# Substitutions in a minibinder against a fructose-specific PTS IIA component

The target was the PTS system D-fructose-specific IIA component (F1P-forming, Frc family) from Lachnospiraceae.

Target sequence: MQNIEALMTKDLILFDLKCLDREDCIRQMAGALLENGRITALEPYVESVMERERLGVTGIGMQVAIPHGKSSAVRTPSLVFARCDAGVDFRAMDGSLANLIFLIAVPSEAGDLHLRMLSQLARSLMHDGFRDKLLHAGTEEEVLDLLKGEG

Starting 69-residue minibinder: QTFLEKFKKYLKSFLNDGDITKEEFDLAIKLAKEAKSKKELLKAFMKASKEGKIKNPEDFTIIAEESAQ

This is the structural model for those sequences.
């Protein structure tokens, strides 16, 4: 993924996420953005993601979801990765729960940057080997290296 | 904006950046005009990929999903 170091730091990689539902999952992941200065306000950003969720499905199947939102609260284009062993229902057509969740945050004025990030992630996430490596990654650096190499 | 208008706009952006070929752009527009539903369109992208006409069908799936919003 191009420019992964600009999009994701180790603090935006969340192993062992435990959440109640897809909104709680998004809120916890967005909390990492706020704590790390990537967004200026939690609620406007979370609402932008939930607005997109209401319009259509972001679960892509194969244990993967890519919720995303554009908001003026986003300071810097960012990517959050979470792994949730229990799985989260993102309404994927194949019926799978999401164990690998990527949250995309882009500024309102970012044009189609979110589509580019979605495309780059989806191209990698369609490969069984890539998903398996993410499911079993033991460190944040391993996740970053995997994402950098799939660009 | 209609589905087709959004679809063309996003697809044009990918063409301009070199992420898809002109042949892929023209094919995707044709398939979008012919499909009776989003589900049928997504199946058509996968068929075209199996035939070697589309390299990365996930790009077209993403664009179609975002255009339906």
């Amino acid at each position: 993924m191009q420019n992964i170091e600009a999009l994701m730091t180790k603090d935006l990689i969340l192993f062992d996420l435990k959440c109640l539902d897809r909104e709680d999952c998004i809120r916890q992941m967005a909390g990492a953005l706020l704590e790390n200065g990537r967004i200026t306000a939690l609620e406007p950003y979370v609402e932008s993601v939930m607005e997109r969720e209401r319009l259509g499905v972001t679960g892509i199947g194969m244990q993967v979801a890519i919720p995303h939102g554009k908001s003026s609260a986003v300071r810097t284009p960012s990517l959050v990765f979470a792994r949730c062993d229990a799985g989260v229902d993102f309404r994927a057509m194949d019926g799978s729960l999401a164990n690998l969740i990527f949250l995309i945050a882009v500024p309102s004025e970012a044009g189609d940057l979110h589509l580019r990030m979605l495309s780059q992630l989806a191209r990698s996430l369609m490969h069984d080997g890539f998903r398996d490596k993410l499911l079993h990654a033991g460190t944040e650096e391993e996740v970053l290296d995997l994402l950098k190499g799939e660009g | 904006q209609t589905f087709l208008e959004k679809f063309k706009k996003y697809l044009k952006s990918f063409l301009n950046d070199g992420d898809i070929t002109k042949e892929e752009f023209d094919l995707a527009i044709k398939l979008a005009k012919e499909a009776k539903s989003k589900k049928e369109l997504l199946k058509a992208f996968m068929k075209a990929s199996k035939e070697g006409k589309i390299k990365n069908p996930e790009d077209f799936t993403i664009i179609a999903e975002e255009s339906a919003q």

The target's site was largely helical, combining nonpolar L55, L115, L118, A122 and M126 with basic R52, R116 and R123, acidic D112, and polar H68 and S119. Binder helix 1 lay against target D112, L115 and R116, while helix 4 ran from target R123 across L118 to R52 and H68. All structures and binding outcomes here are predictions, unsupported by experimental measurement.

## Step 1: D17S and I62V

Introducing D17S and I62V into the starting binder raised predicted affinity. In helix 1, S17 hydrogen-bonded to target R116, where D17 had formed a salt bridge. In helix 4, I62 had touched target L118, and V62 reached L115 as well. Valine may have nested better between the two leucines, although neither substitution was tested alone. Both were carried forward in the running best.

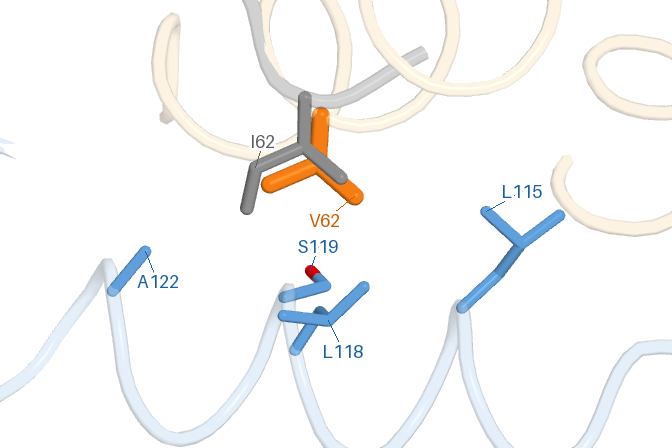
Binder substitution I62V, with the old side chain in gray, the new one in orange, and target L115, L118, S119 and A122 in blue. Each close-up shows one of several predicted models, with close polar atoms joined by dashes; some don't hold up in repeat predictions, and the text doesn't count them.

## Step 2: E58Y and V62L

With E58Y and V62L, predicted binding was weaker, and the pair was discarded. Both helix 4 positions covered less of the site: Y58 kept target M126 but lost A122 and R123, and L62 kept target L118 but lost L115. Binder E66 also left target R52 and H68 for H114, while binder Y10 gained contact with target D112. The reduced packing and lost salt bridge plausibly contributed, but the cost could not be assigned to either substitution.

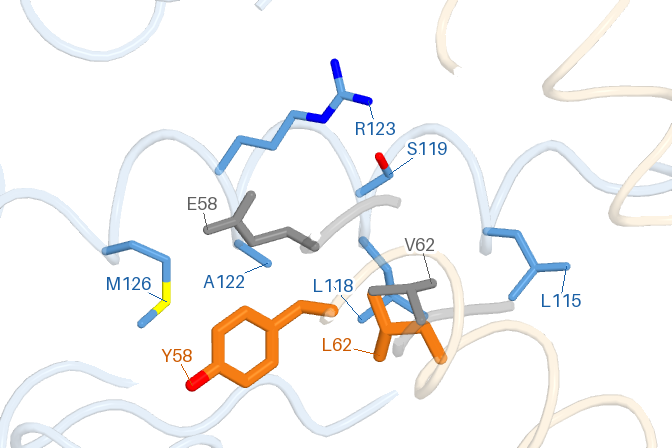
Binder substitutions V62L and E58Y beside target L115, L118, A122, R123 and M126.

## Step 3: D59Q

Predicted affinity fell with D59Q. In helix 4, D59 had made a hydrogen bond to target S119 and a salt bridge to target R123. Neutral glutamine preserved only the hydrogen bond, suggesting that the charge mattered. Binder Q69 also lost contact with target R52. D59 was retained.

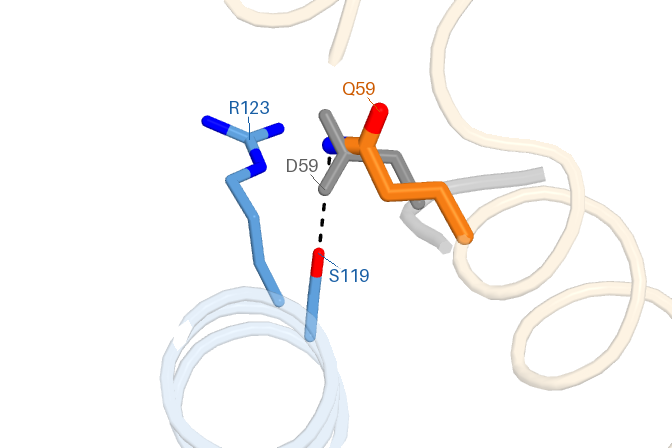
Binder substitution D59Q with target S119 and R123.

## Step 4: Y10F and D59P

The variant carrying Y10F and D59P was far less likely to bind, by the model, and was dropped. Previously, binder Y10 in helix 1 had rested on target L115, and binder D59 had engaged target S119 and R123. The variant could not be placed reliably. Proline removes both the charge and a backbone amide hydrogen, so it may have disturbed helix 4, although an effect of losing the tyrosine hydroxyl was not excluded.

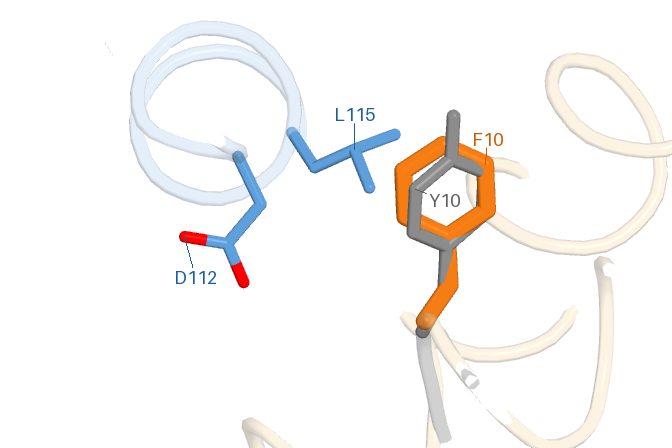
Binder substitution Y10F, overlaid on the earlier design's pose, near target D112 and L115.

## Step 5: E66Q

E66Q weakened predicted binding and was not kept. The helix 4 glutamate had formed a salt bridge with target R52, hydrogen-bonded to H68, and lain against H68, L115 and L118. Glutamine kept only target L115 and found a hydrogen bond to H114. Because the two side chains are similar in size, the loss of negative charge was the likely cause.

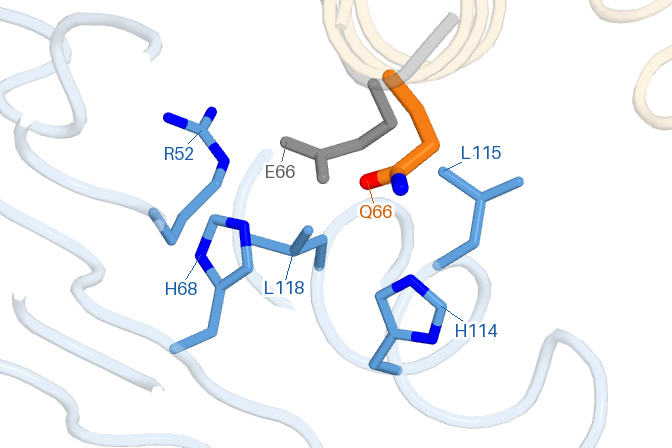
Binder substitution E66Q among target R52, H68, H114, L115 and L118.

## Step 6: V62F

Predicted affinity was essentially unchanged by V62F. The ring gave up target L115, kept L118 and extended to S119 and A122. Binder Y10 gained contact with target D112, and binder D19 gained a backbone hydrogen bond with target R123, but binder E66 exchanged target R52 and H68 for H114. A large side chain could therefore be accommodated, perhaps because gains offset losses. The running best kept V62.

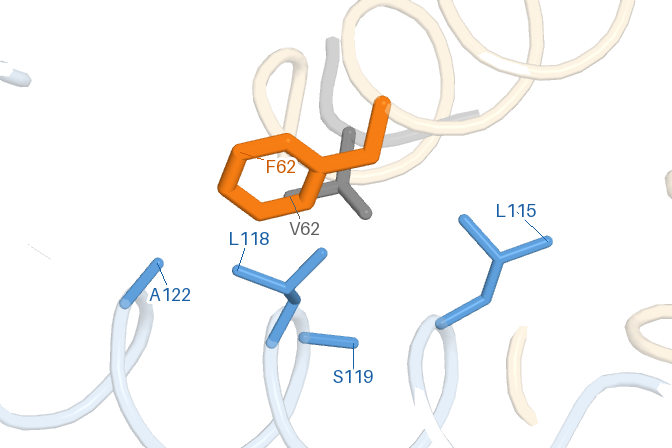
Binder substitution V62F facing target L115, L118, S119 and A122.

## Step 7: E58Q

After E58Q, the design was about as likely to bind as before, by the model. Glutamine lay against target A122, R123 and M126, just as glutamate had. This position thus appeared to contribute through shape more than charge, unlike neighboring binder D59. E58 stayed.

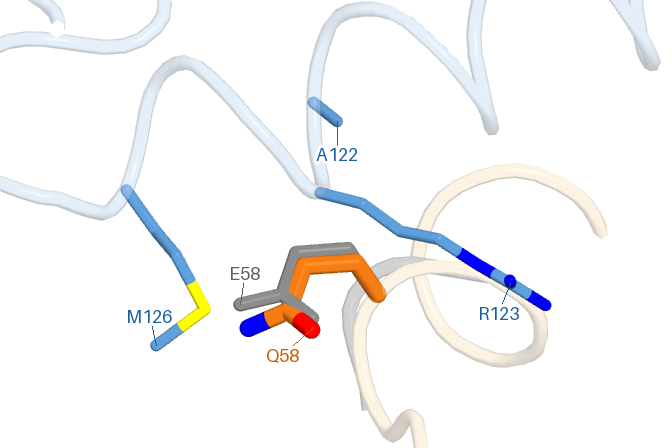
Binder substitution E58Q beside target A122, R123 and M126.

## Step 8: Y10D

Y10D strengthened predicted binding and entered the running best. Aspartate touched target L115, as tyrosine had, and binder F14 lost contact with target S119. These contacts did not explain the gain. An extra negative charge may have suited the arginine-rich site, though no new salt bridge appeared.

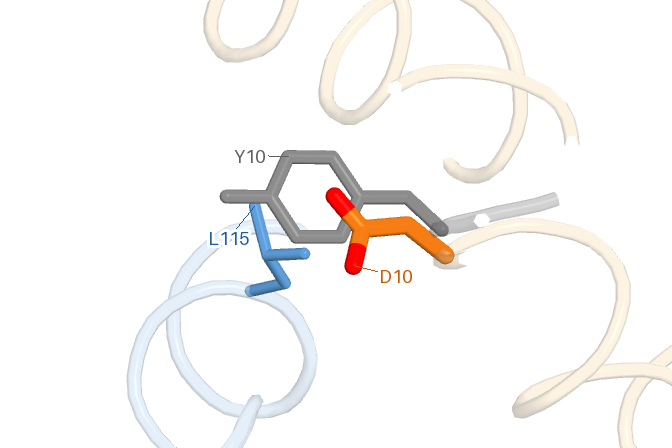
Binder substitution Y10D next to target L115.

## Step 9: F14V

Predicted affinity fell sharply with F14V. From helix 1, the phenylalanine had pressed against target L115 and R116; with valine, no dependable arrangement of the complex emerged. Valine is shorter and less favorable in helices, so it probably left a gap or loosened helix 1. F14 was retained.

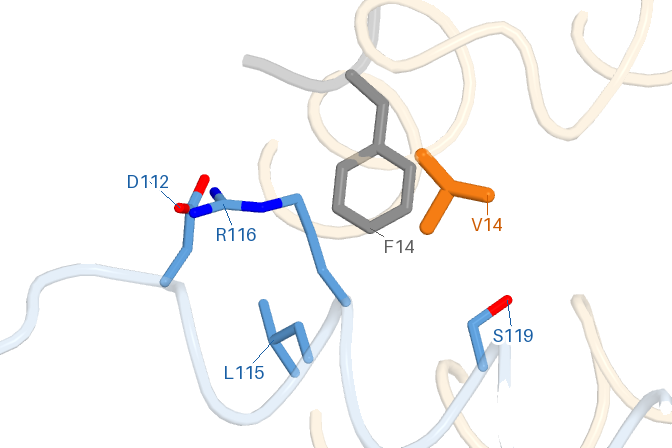
Binder substitution F14V with target D112, L115, R116 and S119.

## Step 10: N56F

With N56F, predicted affinity rose, and this variant became the running best. In the loop before helix 4, both the old and new side chains leaned on target R123. An aromatic ring offers arginine a broader surface and possible cation–π attraction, which may have improved an existing contact.

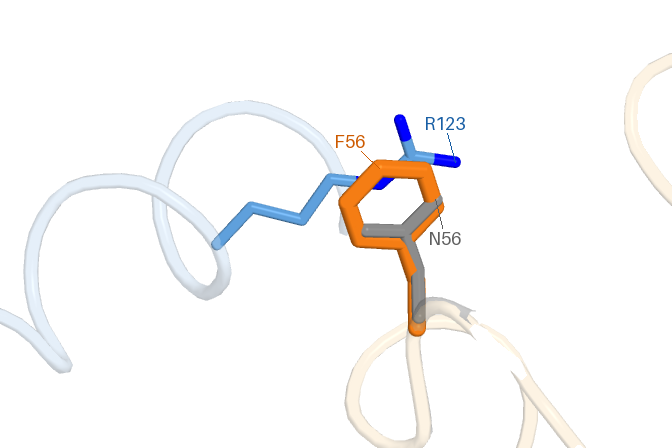
Binder substitution N56F beside target R123.

## Step 11: F14V and E66R

Combining F14V with E66R made predicted binding much weaker, and neither was kept. No trustworthy binding geometry was obtained. The pair removed the ring that had covered target L115 and R116 and reversed the charge that had paired with target R52. Repulsion was plausible, but F14V alone had already caused a large decline, leaving the effect of E66R unresolved.

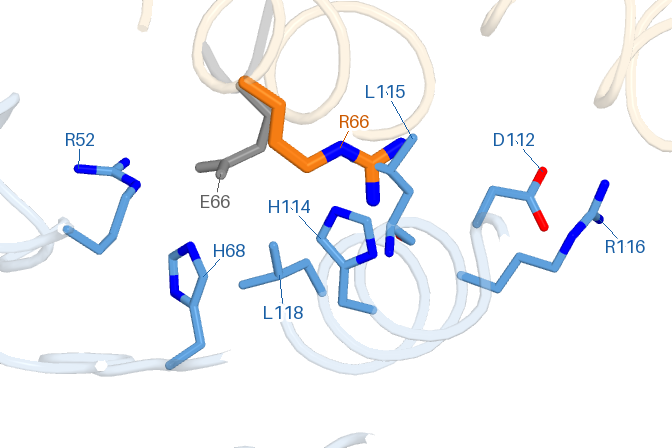
Binder substitution E66R, overlaid on the earlier design's pose, near target R52, H68, H114, L115 and L118.

## Step 12: S17K and A28G

S17K with A28G left the design far less likely to bind, by the model, so both were rejected. Binder S17 had hydrogen-bonded to target R116, whereas binder A28 in helix 2 had no persistent target contact. The variant's placement was uncertain. Lysine may have repelled the arginine, and flexible glycine may have destabilized helix 2.

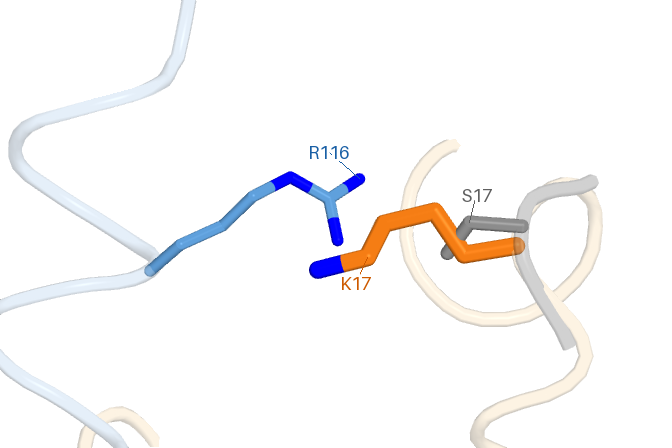
Binder substitution S17K, overlaid on the earlier design's pose, near target R116.

## Step 13: S17K and E23A

Pairing S17K with E23A lowered predicted affinity, and the running best stood. Binder K17 touched target R116, replacing a hydrogen bond with closely spaced positive charges. Binder S13 also lost its hydrogen bonds to that arginine, although binder D59 gained one to target S119, by then absent from the running best. Position 23 in helix 2 made no lasting target contact in either form, so lysine seemed the likelier cause.

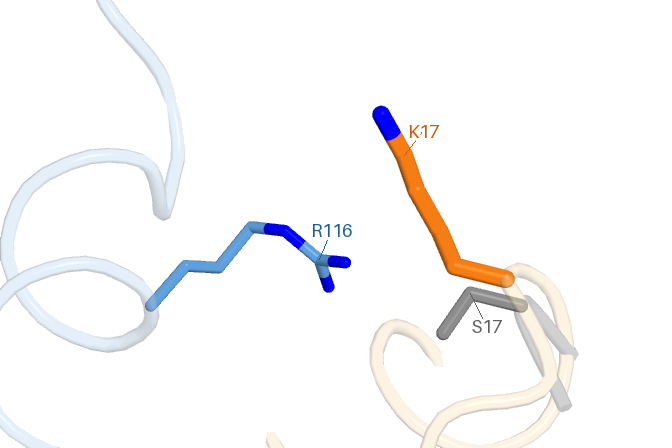
Binder substitution S17K beside target R116.

## Step 14: M46R

Predicted binding was weaker with M46R, which was set aside. Neither residue at this helix 3 position contacted the target consistently, so the interface offered no explanation. Replacing nonpolar methionine with a charged side chain may have disturbed the binder's own packing.

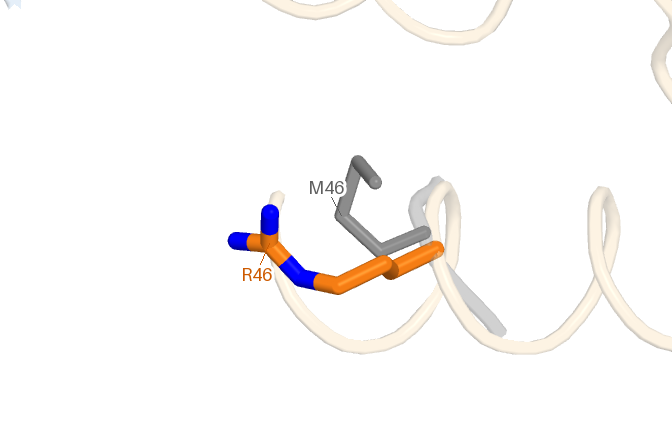
Binder substitution M46R, with no target residue near enough to be drawn.

## Step 15: S17K and K38L

S17K together with K38L caused a large fall in predicted affinity, and neither was adopted. Binder K17 lost serine's hydrogen bond and formed a salt bridge with target D112, but it still crowded the like-charged target R116, and the binder shifted on the site. Position 38 in helix 3 had no regular target contact before or after. Every K17 variant fared poorly, consistent with repulsion, although each carried a second substitution.

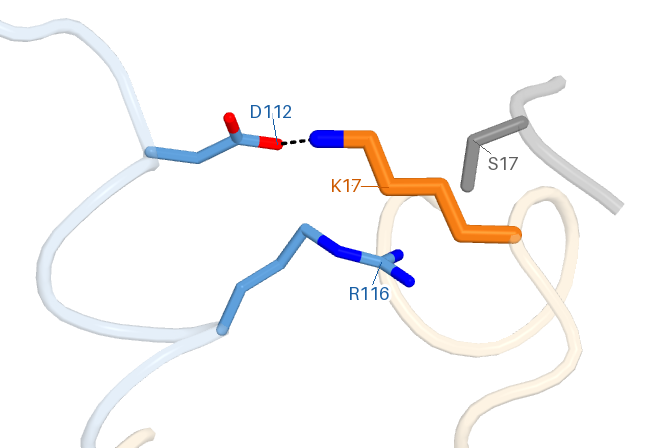
Binder substitution S17K with target D112 and R116.

## Step 16: F56Y and V62L

Predicted binding became much weaker with F56Y and V62L, and the pair was discarded. Binder Y56 still lay against target R123, while binder L62 kept target L118 and again lost L115. Binder E58 lost target M126, although binder F14 and D59 gained contacts with target S119. The echo of step 2 suggested that leucine's shape fitted poorly, but the added hydroxyl at position 56 could also have contributed.

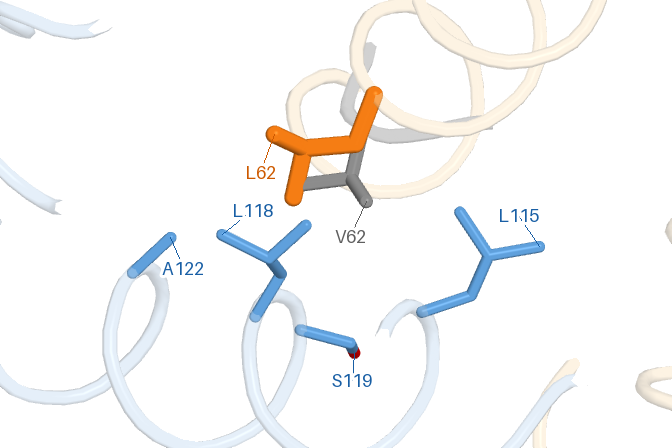
Binder substitution V62L facing target L115, L118, S119 and A122.

## The final design and what the target favors

The best design came from step 10 and carried Y10D, D17S, N56F and I62V. Its predicted binding was far stronger than that of the starting design, and its interface was modelled with confidence.

Final sequence: QTFLEKFKKDLKSFLNSGDITKEEFDLAIKLAKEAKSKKELLKAFMKASKEGKIKFPEDFTVIAEESAQ

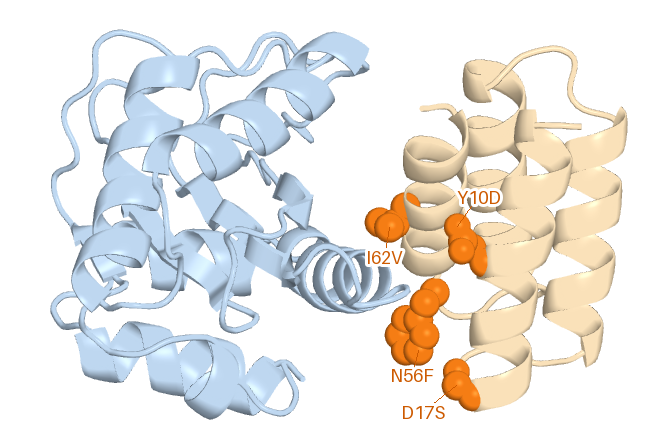
The final complex, with the target in pale blue, the binder in pale orange, and side chains that differ from the start as orange spheres.

The predictions favored a binder that covers the target's leucines and complements the surrounding arginines. In helix 1, this meant aromatic F14 against target L115 and R116, with small polar S13 and S17 and acidic D19 engaging that arginine, and aspartate in preference to tyrosine at position 10. In helix 4, it meant acids at 59 and 66, paired with target R123 and R52 respectively. Binder position 62 suited valine against target L115 and L118, with phenylalanine comparable, and position 58 accepted glutamate or glutamine. At loop position 56, phenylalanine was preferred to asparagine against target R123.

The predictions disfavored shrinking binder F14 to valine, neutralizing D59 or E66, and placing arginine at 46. On the less direct evidence of paired substitutions, they also argued against lysine at 17, leucine at 62, and proline at 59 or glycine at 28 within the binder's helices.